A phenylalanine stands out at this site: it sits on a loop of the target, the one large aromatic side chain among prolines, alanines and acidic residues. The protein is a universal stress protein from Miltoncostaea, a member of a family widespread in bacteria, and the binder is an antibody Fv, with heavy chain HC and light chain LC. Nothing here has been measured at the bench; every structure and every outcome is computed.

Target sequence: MTTAYHHIACCLDDSDAARRALEEARRLRAIGEGRLSLVHVAQFPLPYAIGFGAPQPNPADLLDAARGWLEETAADVPEASPVLLEGYPPAETCAWAADNAVDLIICAAHRSLPQRLALGSFAHYMVNHAPCPVLVLRARPQAEGRR

Starting Fv, HC then LC: VH: QVQLVQSGAEVKKPGSSVKVSCKASGGNISLLAISWVRQAPGQGLEWMGWIFPKKGEINYAQKFQGRVIITADESSNTAYMELNSLKSEDTAVYYCAKDRLSYYLSEDDSIPSALDIWGQGTMVTVSS VL: DIVLTQTPLSLPVSLGDQASISCRSSQSLLDRYGLSSLHWYLQKPGQSPKLLIYKAFIQASGVPDRFSGSGSGTDFTLKISRVEAEDLGVYFCSQTTESGIVTFGAGTKLELK

Structure prediction before any mutation:
Amino acid sequence: MTTAYHHIACCLDDSDAARRALEEARRLRAIGEGRLSLVHVAQFPLPYAIGFGAPQPNPADLLDAARGWLEETAADVPEASPVLLEGYPPAETCAWAADNAVDLIICAAHRSLPQRLALGSFAHYMVNHAPCPVLVLRARPQAEGRR
Amino acid sequence: QVQLVQSGAEVKKPGSSVKVSCKASGGNISLLAISWVRQAPGQGLEWMGWIFPKKGEINYAQKFQGRVIITADESSNTAYMELNSLKSEDTAVYYCAKDRLSYYLSEDDSIPSALDIWGQGTMVTVSS
Amino acid sequence: DIVLTQTPLSLPVSLGDQASISCRSSQSLLDRYGLSSLHWYLQKPGQSPKLLIYKAFIQASGVPDRFSGSGSGTDFTLKISRVEAEDLGVYFCSQTTESGIVTFGAGTKLELK
């Protein structure tokens, strides 16, 4: 009898692919009127990966900026709850999903323009490690008139 | 959200054992890292050990090594802490708590972190 | 063995005061990612501890903005910008090693004057 999802987690970043994933998450949530969470993971740079002499970013400032971006993005999606995490994005997303009874994770196949043969590292991690079903969205092929 | 509900209060005699349960809801115990922490009356918090079934990891505080056994049962979604050879100084409230875990590397490299969800506590009194 | 020393052990306040609680570690708590594995909990009377701040400065979900954490390495501070009645209780700092060993400070009791 239960054919709808109770808690959908939509993985967000600032890419066009994530925006399309969000559109699908909204459509699927509407079917069952479940929870929709917009999950963004802020990743801190490793200290030794920052160049010598460059100012080190303040982790608190990085989180504040990510929060602002997420809240602005979520403002257009009143049915969803924004979720800000920090760390390695695919692992933190999977852990959060397990802790919050997420029954569908929606993410894009790639952060950028489509690649025909391989998943991006985020989606690859999700399909192998997620605690629930994962919907991976690929860009639609464009069909152009040939004559 | 994950919730942890513990078994009820117990009164025990010295030399006996106690087994406290911690039932998870809203999550799968096999995917949770569960710590056990105790608090003697009027005292601070004392970590006893943890279990993380997904990685097959069990660690005990040195003070309790040999007396504590921490287990998890996936079928009942419940973690257990058993403390043997009880003494009067083992009188305390025993808590289970979920570790938030942090992941800063790729893959499944989990790093223990803070205890973000706690059970309600189980009073164990050891008296003659 | 890591030892956490909290000061003060008792902190009398009036409602609306700013409060500051210190935690000092015998060893650096910096991990290889530049974050300190130092966390803060509040235990209200008759309740389980509740996580307030983790990794020295990150607020846990649902924690009011009046709570803030600072410090790195060995010296850490929890601040409450305006104390409310619901903030009274015992504050514990803790550390977690990469192997999962947890140590708690002795606690600081925040109480009314």

Numbering runs sequentially along each chain shown. In the starting model, the LC covers the target's Phe44, Pro59, Ala60 and Leu63 with Leu35 of CDR-L1 and Phe57 and Ile58 of CDR-L2. CDR-H3 of the HC supplies Lys98, paired with target Asp99, and Arg100, paired with target Glu86 and Glu92. HC Tyr103 lies against target Ala91, Glu92 and Ala95, and its backbone hydrogen-bonds to target Tyr88 and Glu92. This Fv is the first parent.

Step 1 combines two HC mutations, G26I in CDR-H1 and D108W in CDR-H3. Gly26 makes only light contact with target Ala98, Asp99 and Ala101, and Asp108 has no steady partner. The double mutant ranks worse, so the parent stays. Neither new side chain gets a reliable placement. Two bulky hydrophobic groups may be hard to fit here, but the pair cannot be separated.

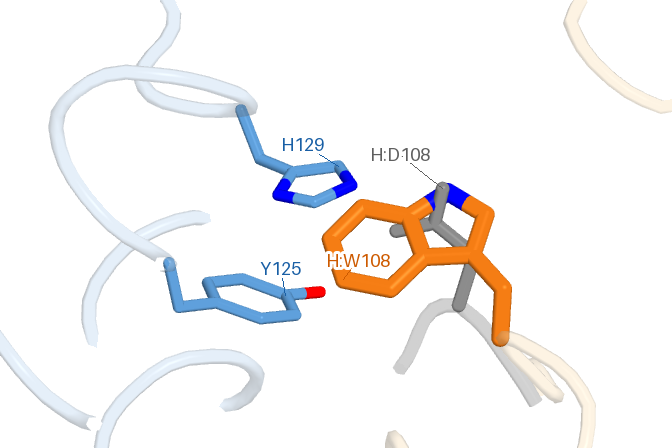
HC D108W near target Tyr125 and His129, with the old side chain in gray, the new one in orange and target residues in blue, laid onto the earlier design's pose. These views use one predicted model apiece and draw its polar contacts as dashes; the discussion ignores those that don't recur across predictions.

Step 2 turns to CDR-L1 with LC Y33H. The tyrosine rests against target Leu46. The histidine version is a poorer predicted binder than the parent, which is kept. No dependable position emerges for His33; a more polar ring is probably a weaker match for a leucine.

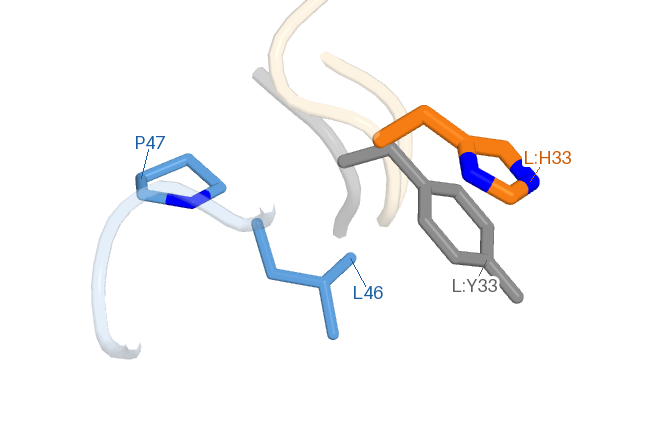
LC Y33H near target Leu46 and Pro47, laid onto the earlier design's pose.

Step 3 makes the mutation HC Y104W. Tyr104, in CDR-H3, lies over target Gly87. Tryptophan is predicted to destabilize the complex, and the parent carries on unchanged. The model is unsure where Trp104 goes, perhaps because the larger ring system has too little room.

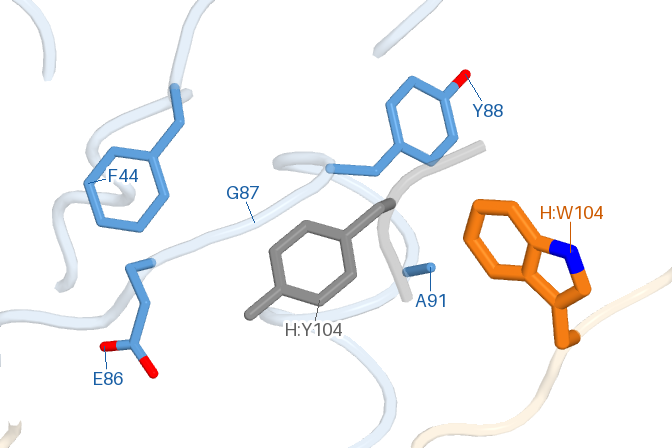
HC Y104W near target Phe44, Glu86, Gly87, Tyr88 and Ala91, laid onto the earlier design's pose.

Step 4 swaps one aliphatic side chain for its isomer: HC L31I, in CDR-H1. Leu31 only grazes target Ala98 and Pro131. In silico the isoleucine variant underperforms the parent, which remains in place. Ile31 has no trustworthy pose, and such slight starting contacts don't explain the loss.

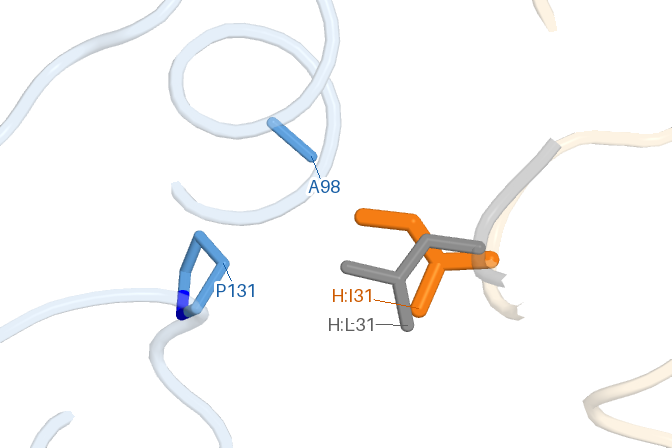
HC L31I near target Ala98 and Pro131, laid onto the earlier design's pose.

Step 5 is LC L35F. Leu35, in CDR-L1, touches target Phe44 and Pro59. The mutation ranks far better than its parent and becomes the new parent. Phe35 keeps both contacts and adds target Glu86. Elsewhere, HC Leu105 now meets target Pro45, HC Glu107 hydrogen-bonds to target Tyr125, and LC Lys55 forms a salt bridge with target Glu86. The likely reason is size and aromaticity: a broader, flat side chain covers more of the surface around Phe44.

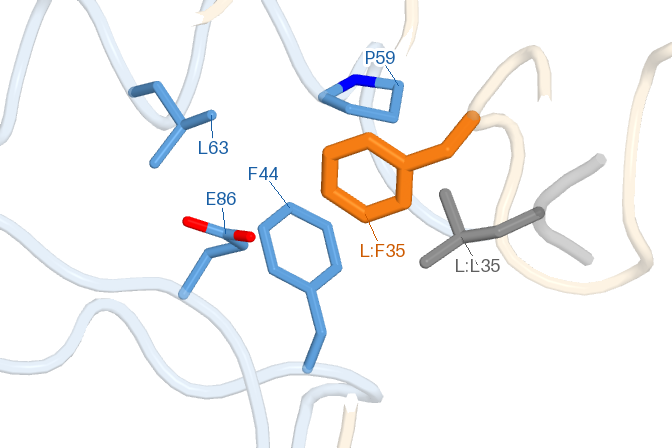
LC L35F near target Phe44, Pro59, Leu63 and Glu86.

Step 6 tests HC S106Y on this new parent. Ser106 sits in CDR-H3, in light contact with target Tyr88. With tyrosine there, the design is a far poorer predicted binder, and the mutation is dropped. Tyr106 cannot be placed with confidence. Its bulk, where a small serine sat, is the plausible problem.

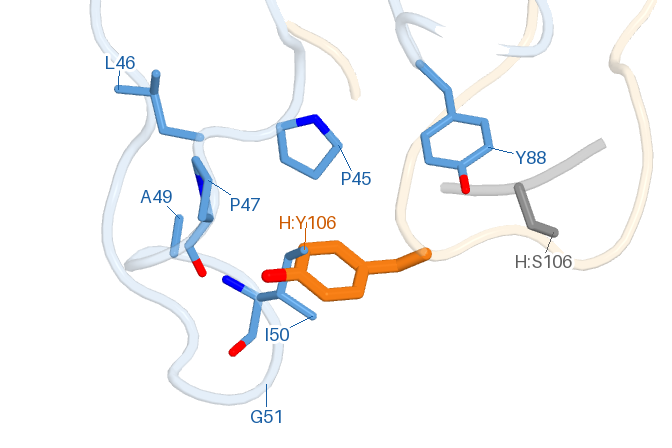
HC S106Y near target Pro45, Leu46, Pro47, Ala49, Ile50, Gly51 and Tyr88, laid onto the earlier design's pose.

Step 7 returns to LC position 33 with Y33F, which removes only a hydroxyl. In the current parent, Tyr33 lies against target Pro45. The phenylalanine variant ranks worse, and the parent holds. Phe33 shifts to target Leu46, while HC Tyr104 loses its contacts with target Phe44 and Gly87, and LC Phe35 loses Glu86. These losses fit the poorer ranking, though why so small a change brings them about isn't clear.

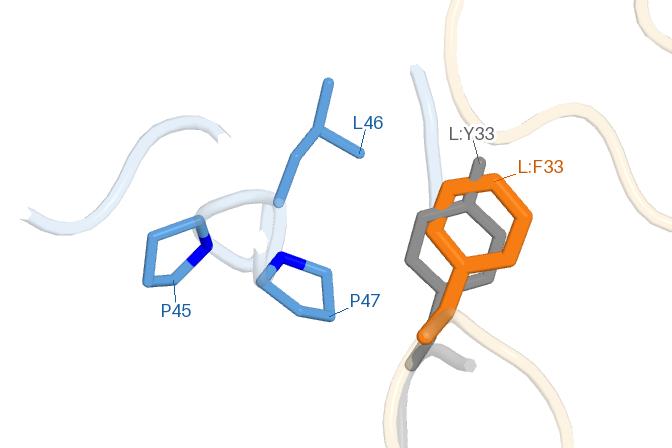
LC Y33F near target Pro45, Leu46 and Pro47.

Step 8 shortens an acidic side chain in CDR-H3: HC E107D. Glu107 hydrogen-bonds to target Tyr125 and lies alongside it. Aspartate is predicted to destabilize the complex strongly, so glutamate stays in the parent. Asp107 finds no reliable pose; it keeps the charge but may be too short to reach the tyrosine.

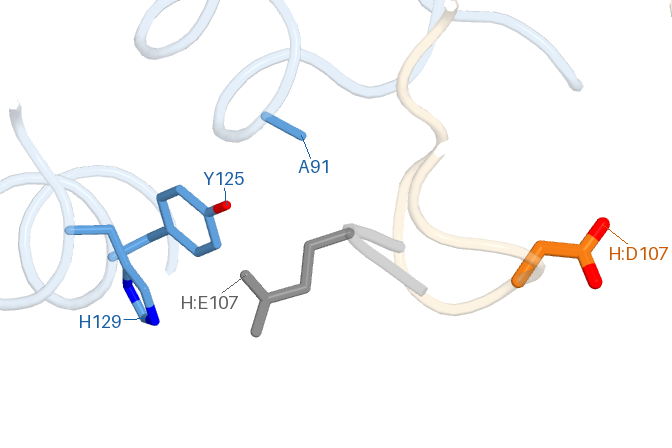
HC E107D near target Ala91, Tyr125 and His129, laid onto the earlier design's pose.

Step 9 probes the same glutamate, and the same contacts with target Tyr125, through HC E107M. Methionine has a similar length but no charge. It underperforms the parent by a wide margin in silico and is not carried forward. The placement of Met107 is again uncertain. A thioether is a poor substitute for a carboxylate in hydrogen bonding, which is the probable cost.

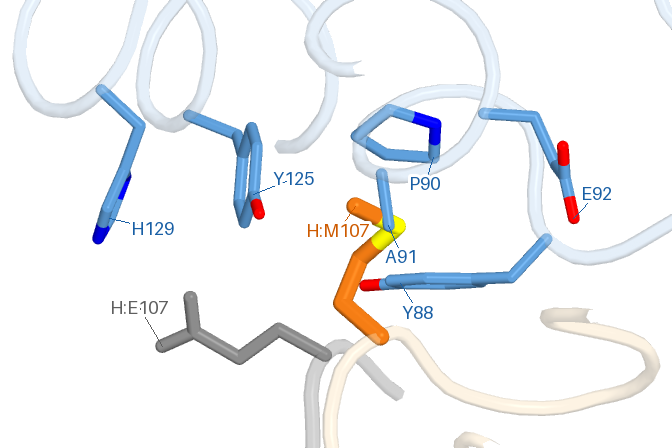
HC E107M near target Tyr88, Pro90, Ala91, Glu92, Tyr125 and His129, laid onto the earlier design's pose.

Step 10 moves to CDR-L2 with LC F57K. Phe57 covers target Pro59, Ala60 and Leu63. The lysine variant ranks far worse, leaving the parent as it was. Lys57 has no well-defined position, and a charged side chain is an unlikely partner for this greasy patch.

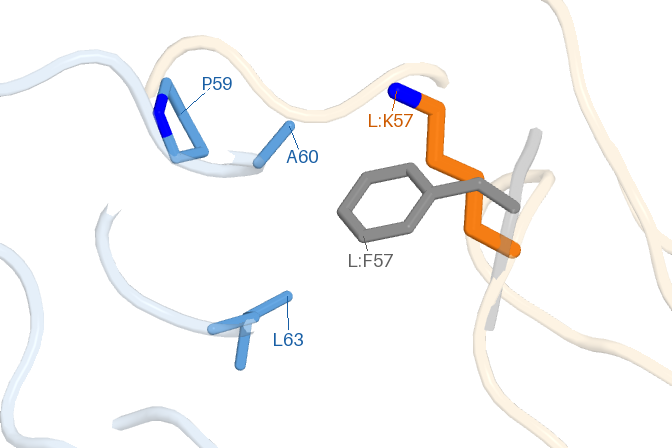
LC F57K near target Pro59, Ala60 and Leu63.

Step 11 is LC Y54R, at a framework position bordering CDR-L2. Tyr54 hydrogen-bonded to target Glu86 in the starting model, but in the current parent it only brushes that residue. Arginine outperforms the parent in silico and takes its place. Arg54 forms a salt bridge with target Glu86, a natural match of opposite charges. There is a trade: HC Arg100 gives up its own bridge to Glu86, and HC Tyr104 leaves target Phe44 and Gly87, while LC Tyr33 gains Phe44.

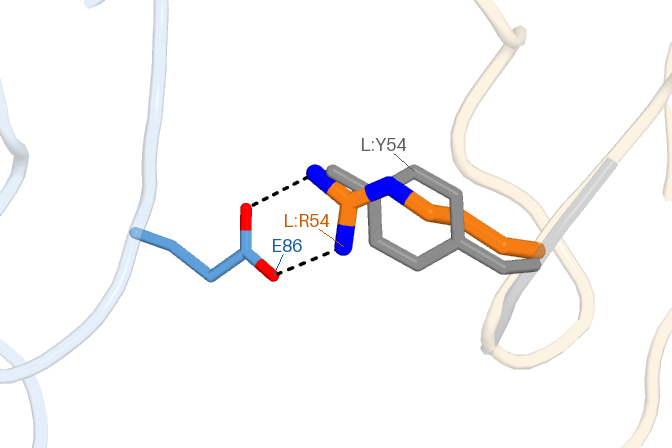
LC Y54R near target Glu86.

Step 12 joins HC S110G, in CDR-H3, to LC Y33V. Ser110 has no steady target contact; Tyr33 touches target Phe44 and Pro45. Together they are predicted to stabilize the complex, and the double mutant becomes the parent. Gly110 still makes no steady contact, and Val33 keeps only Pro45. HC Tyr104 regains Phe44 and Gly87 but leaves Pro45, HC Ser106 settles against target Tyr88, and HC Glu107 no longer lies against Tyr125. The smaller valine may leave room for Tyr104, but no step separates the two mutations, so neither earns the credit.

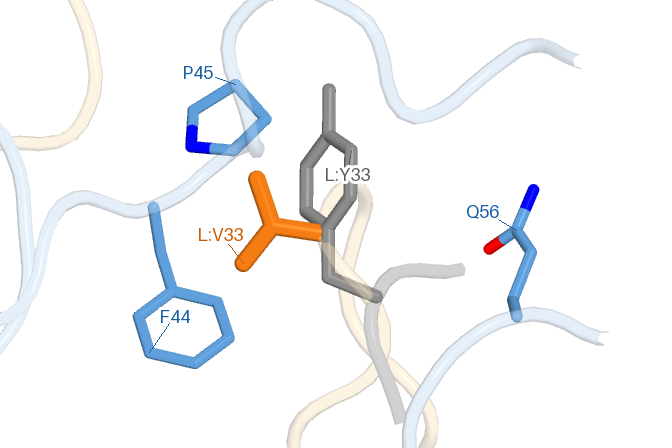
LC Y33V near target Phe44, Pro45 and Gln56.

Step 13 pairs HC Y104F with LC F57V. Tyr104 touches target Phe44 and Gly87; Phe57 covers Pro59, Ala60 and Leu63. The pair ranks worse, and the parent is retained. Phe104 has only faint contact with Phe44, Pro45, Gly87 and Tyr88, and Val57 with Ala60 alone. Valine is probably too small to cover the patch, though the share owed to each mutation is unknown.

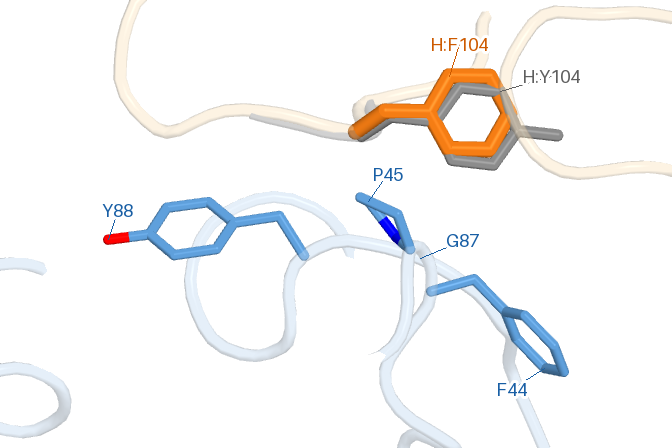
HC Y104F near target Phe44, Pro45, Gly87 and Tyr88.

Step 14 changes two CDR-H3 residues, HC R100K and HC S102E. Arg100 holds a salt bridge with target Glu92, which Ser102 grazes. The result is a far poorer predicted binder, and neither mutation is kept. Both new side chains lack a confident position. Placing a glutamate close to target Glu92 invites repulsion, but the effect of lysine can't be told apart from it.

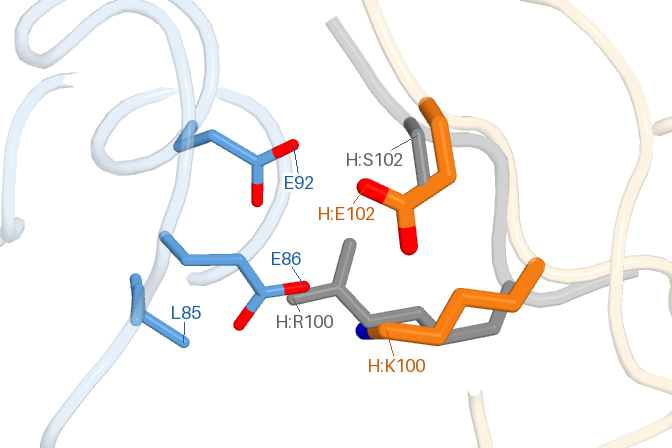
HC R100K and HC S102E near target Leu85, Glu86 and Glu92, laid onto the earlier design's pose.

Step 15 couples HC L101P, in CDR-H3, with LC F35I. Leu101 makes slight contact with target Glu92, whereas Phe35 spans Phe44, Pro59, Leu63 and Glu86. This combination is predicted to destabilize the complex severely, and the parent stands. Pro101 still grazes Glu92, Ile35 keeps only Phe44, and HC Arg100 loses its bridge to Glu92. Isoleucine's smaller, non-aromatic side chain would explain the lost LC contacts, but the proline may also contribute.

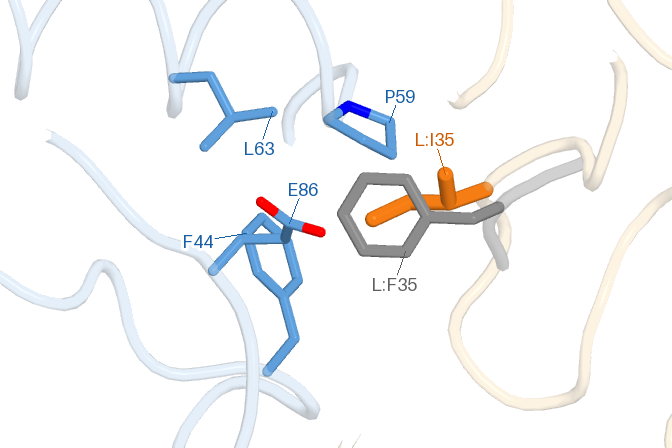
LC F35I near target Phe44, Pro59, Leu63 and Glu86.

The best design is therefore the parent from step 12, which carries LC L35F, LC Y54R, LC Y33V and HC S110G. It ranks far better than the starting Fv, and its interface is modelled with confidence.

Final Fv, HC then LC: VH: QVQLVQSGAEVKKPGSSVKVSCKASGGNISLLAISWVRQAPGQGLEWMGWIFPKKGEINYAQKFQGRVIITADESSNTAYMELNSLKSEDTAVYYCAKDRLSYYLSEDDGIPSALDIWGQGTMVTVSS VL: DIVLTQTPLSLPVSLGDQASISCRSSQSLLDRVGFSSLHWYLQKPGQSPKLLIRKAFIQASGVPDRFSGSGSGTDFTLKISRVEAEDLGVYFCSQTTESGIVTFGAGTKLELK

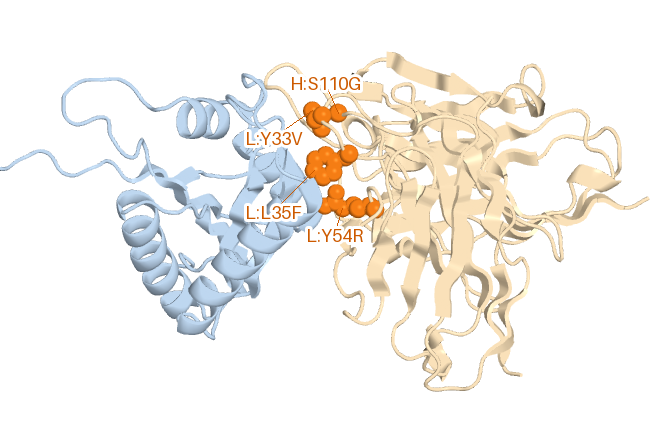
The whole final complex, with the target in pale blue, the binder in pale orange and the side chains that differ from the start as orange spheres.

What does this target want from a binder? The predictions favor a broad aromatic at LC 35, over target Phe44, Pro59 and Leu63: phenylalanine ranks far above leucine, and isoleucine fails in a mixed step. At LC 57 they favor phenylalanine over lysine, and probably over valine. Target Glu86 calls for positive charge, supplied by LC Arg54 and Lys55. Arginine at HC 100 faces Glu92, and the one step that replaces it fares badly, though alongside an added glutamate. HC Tyr103 goes untested but keeps its place against Ala91, Glu92 and Ala95 throughout the parents. HC 104 favors tyrosine over tryptophan, and perhaps over phenylalanine. HC 107 favors glutamate over both a shorter acid and an uncharged side chain, even though its contact with Tyr125 fades in the final model. LC 33 depends on its surroundings: histidine and phenylalanine lose to tyrosine in earlier parents, while valine succeeds later, alongside HC S110G. The changes to avoid are bulk at HC 106, a lysine over the Pro59 patch and, more tentatively, added negative charge near Glu92.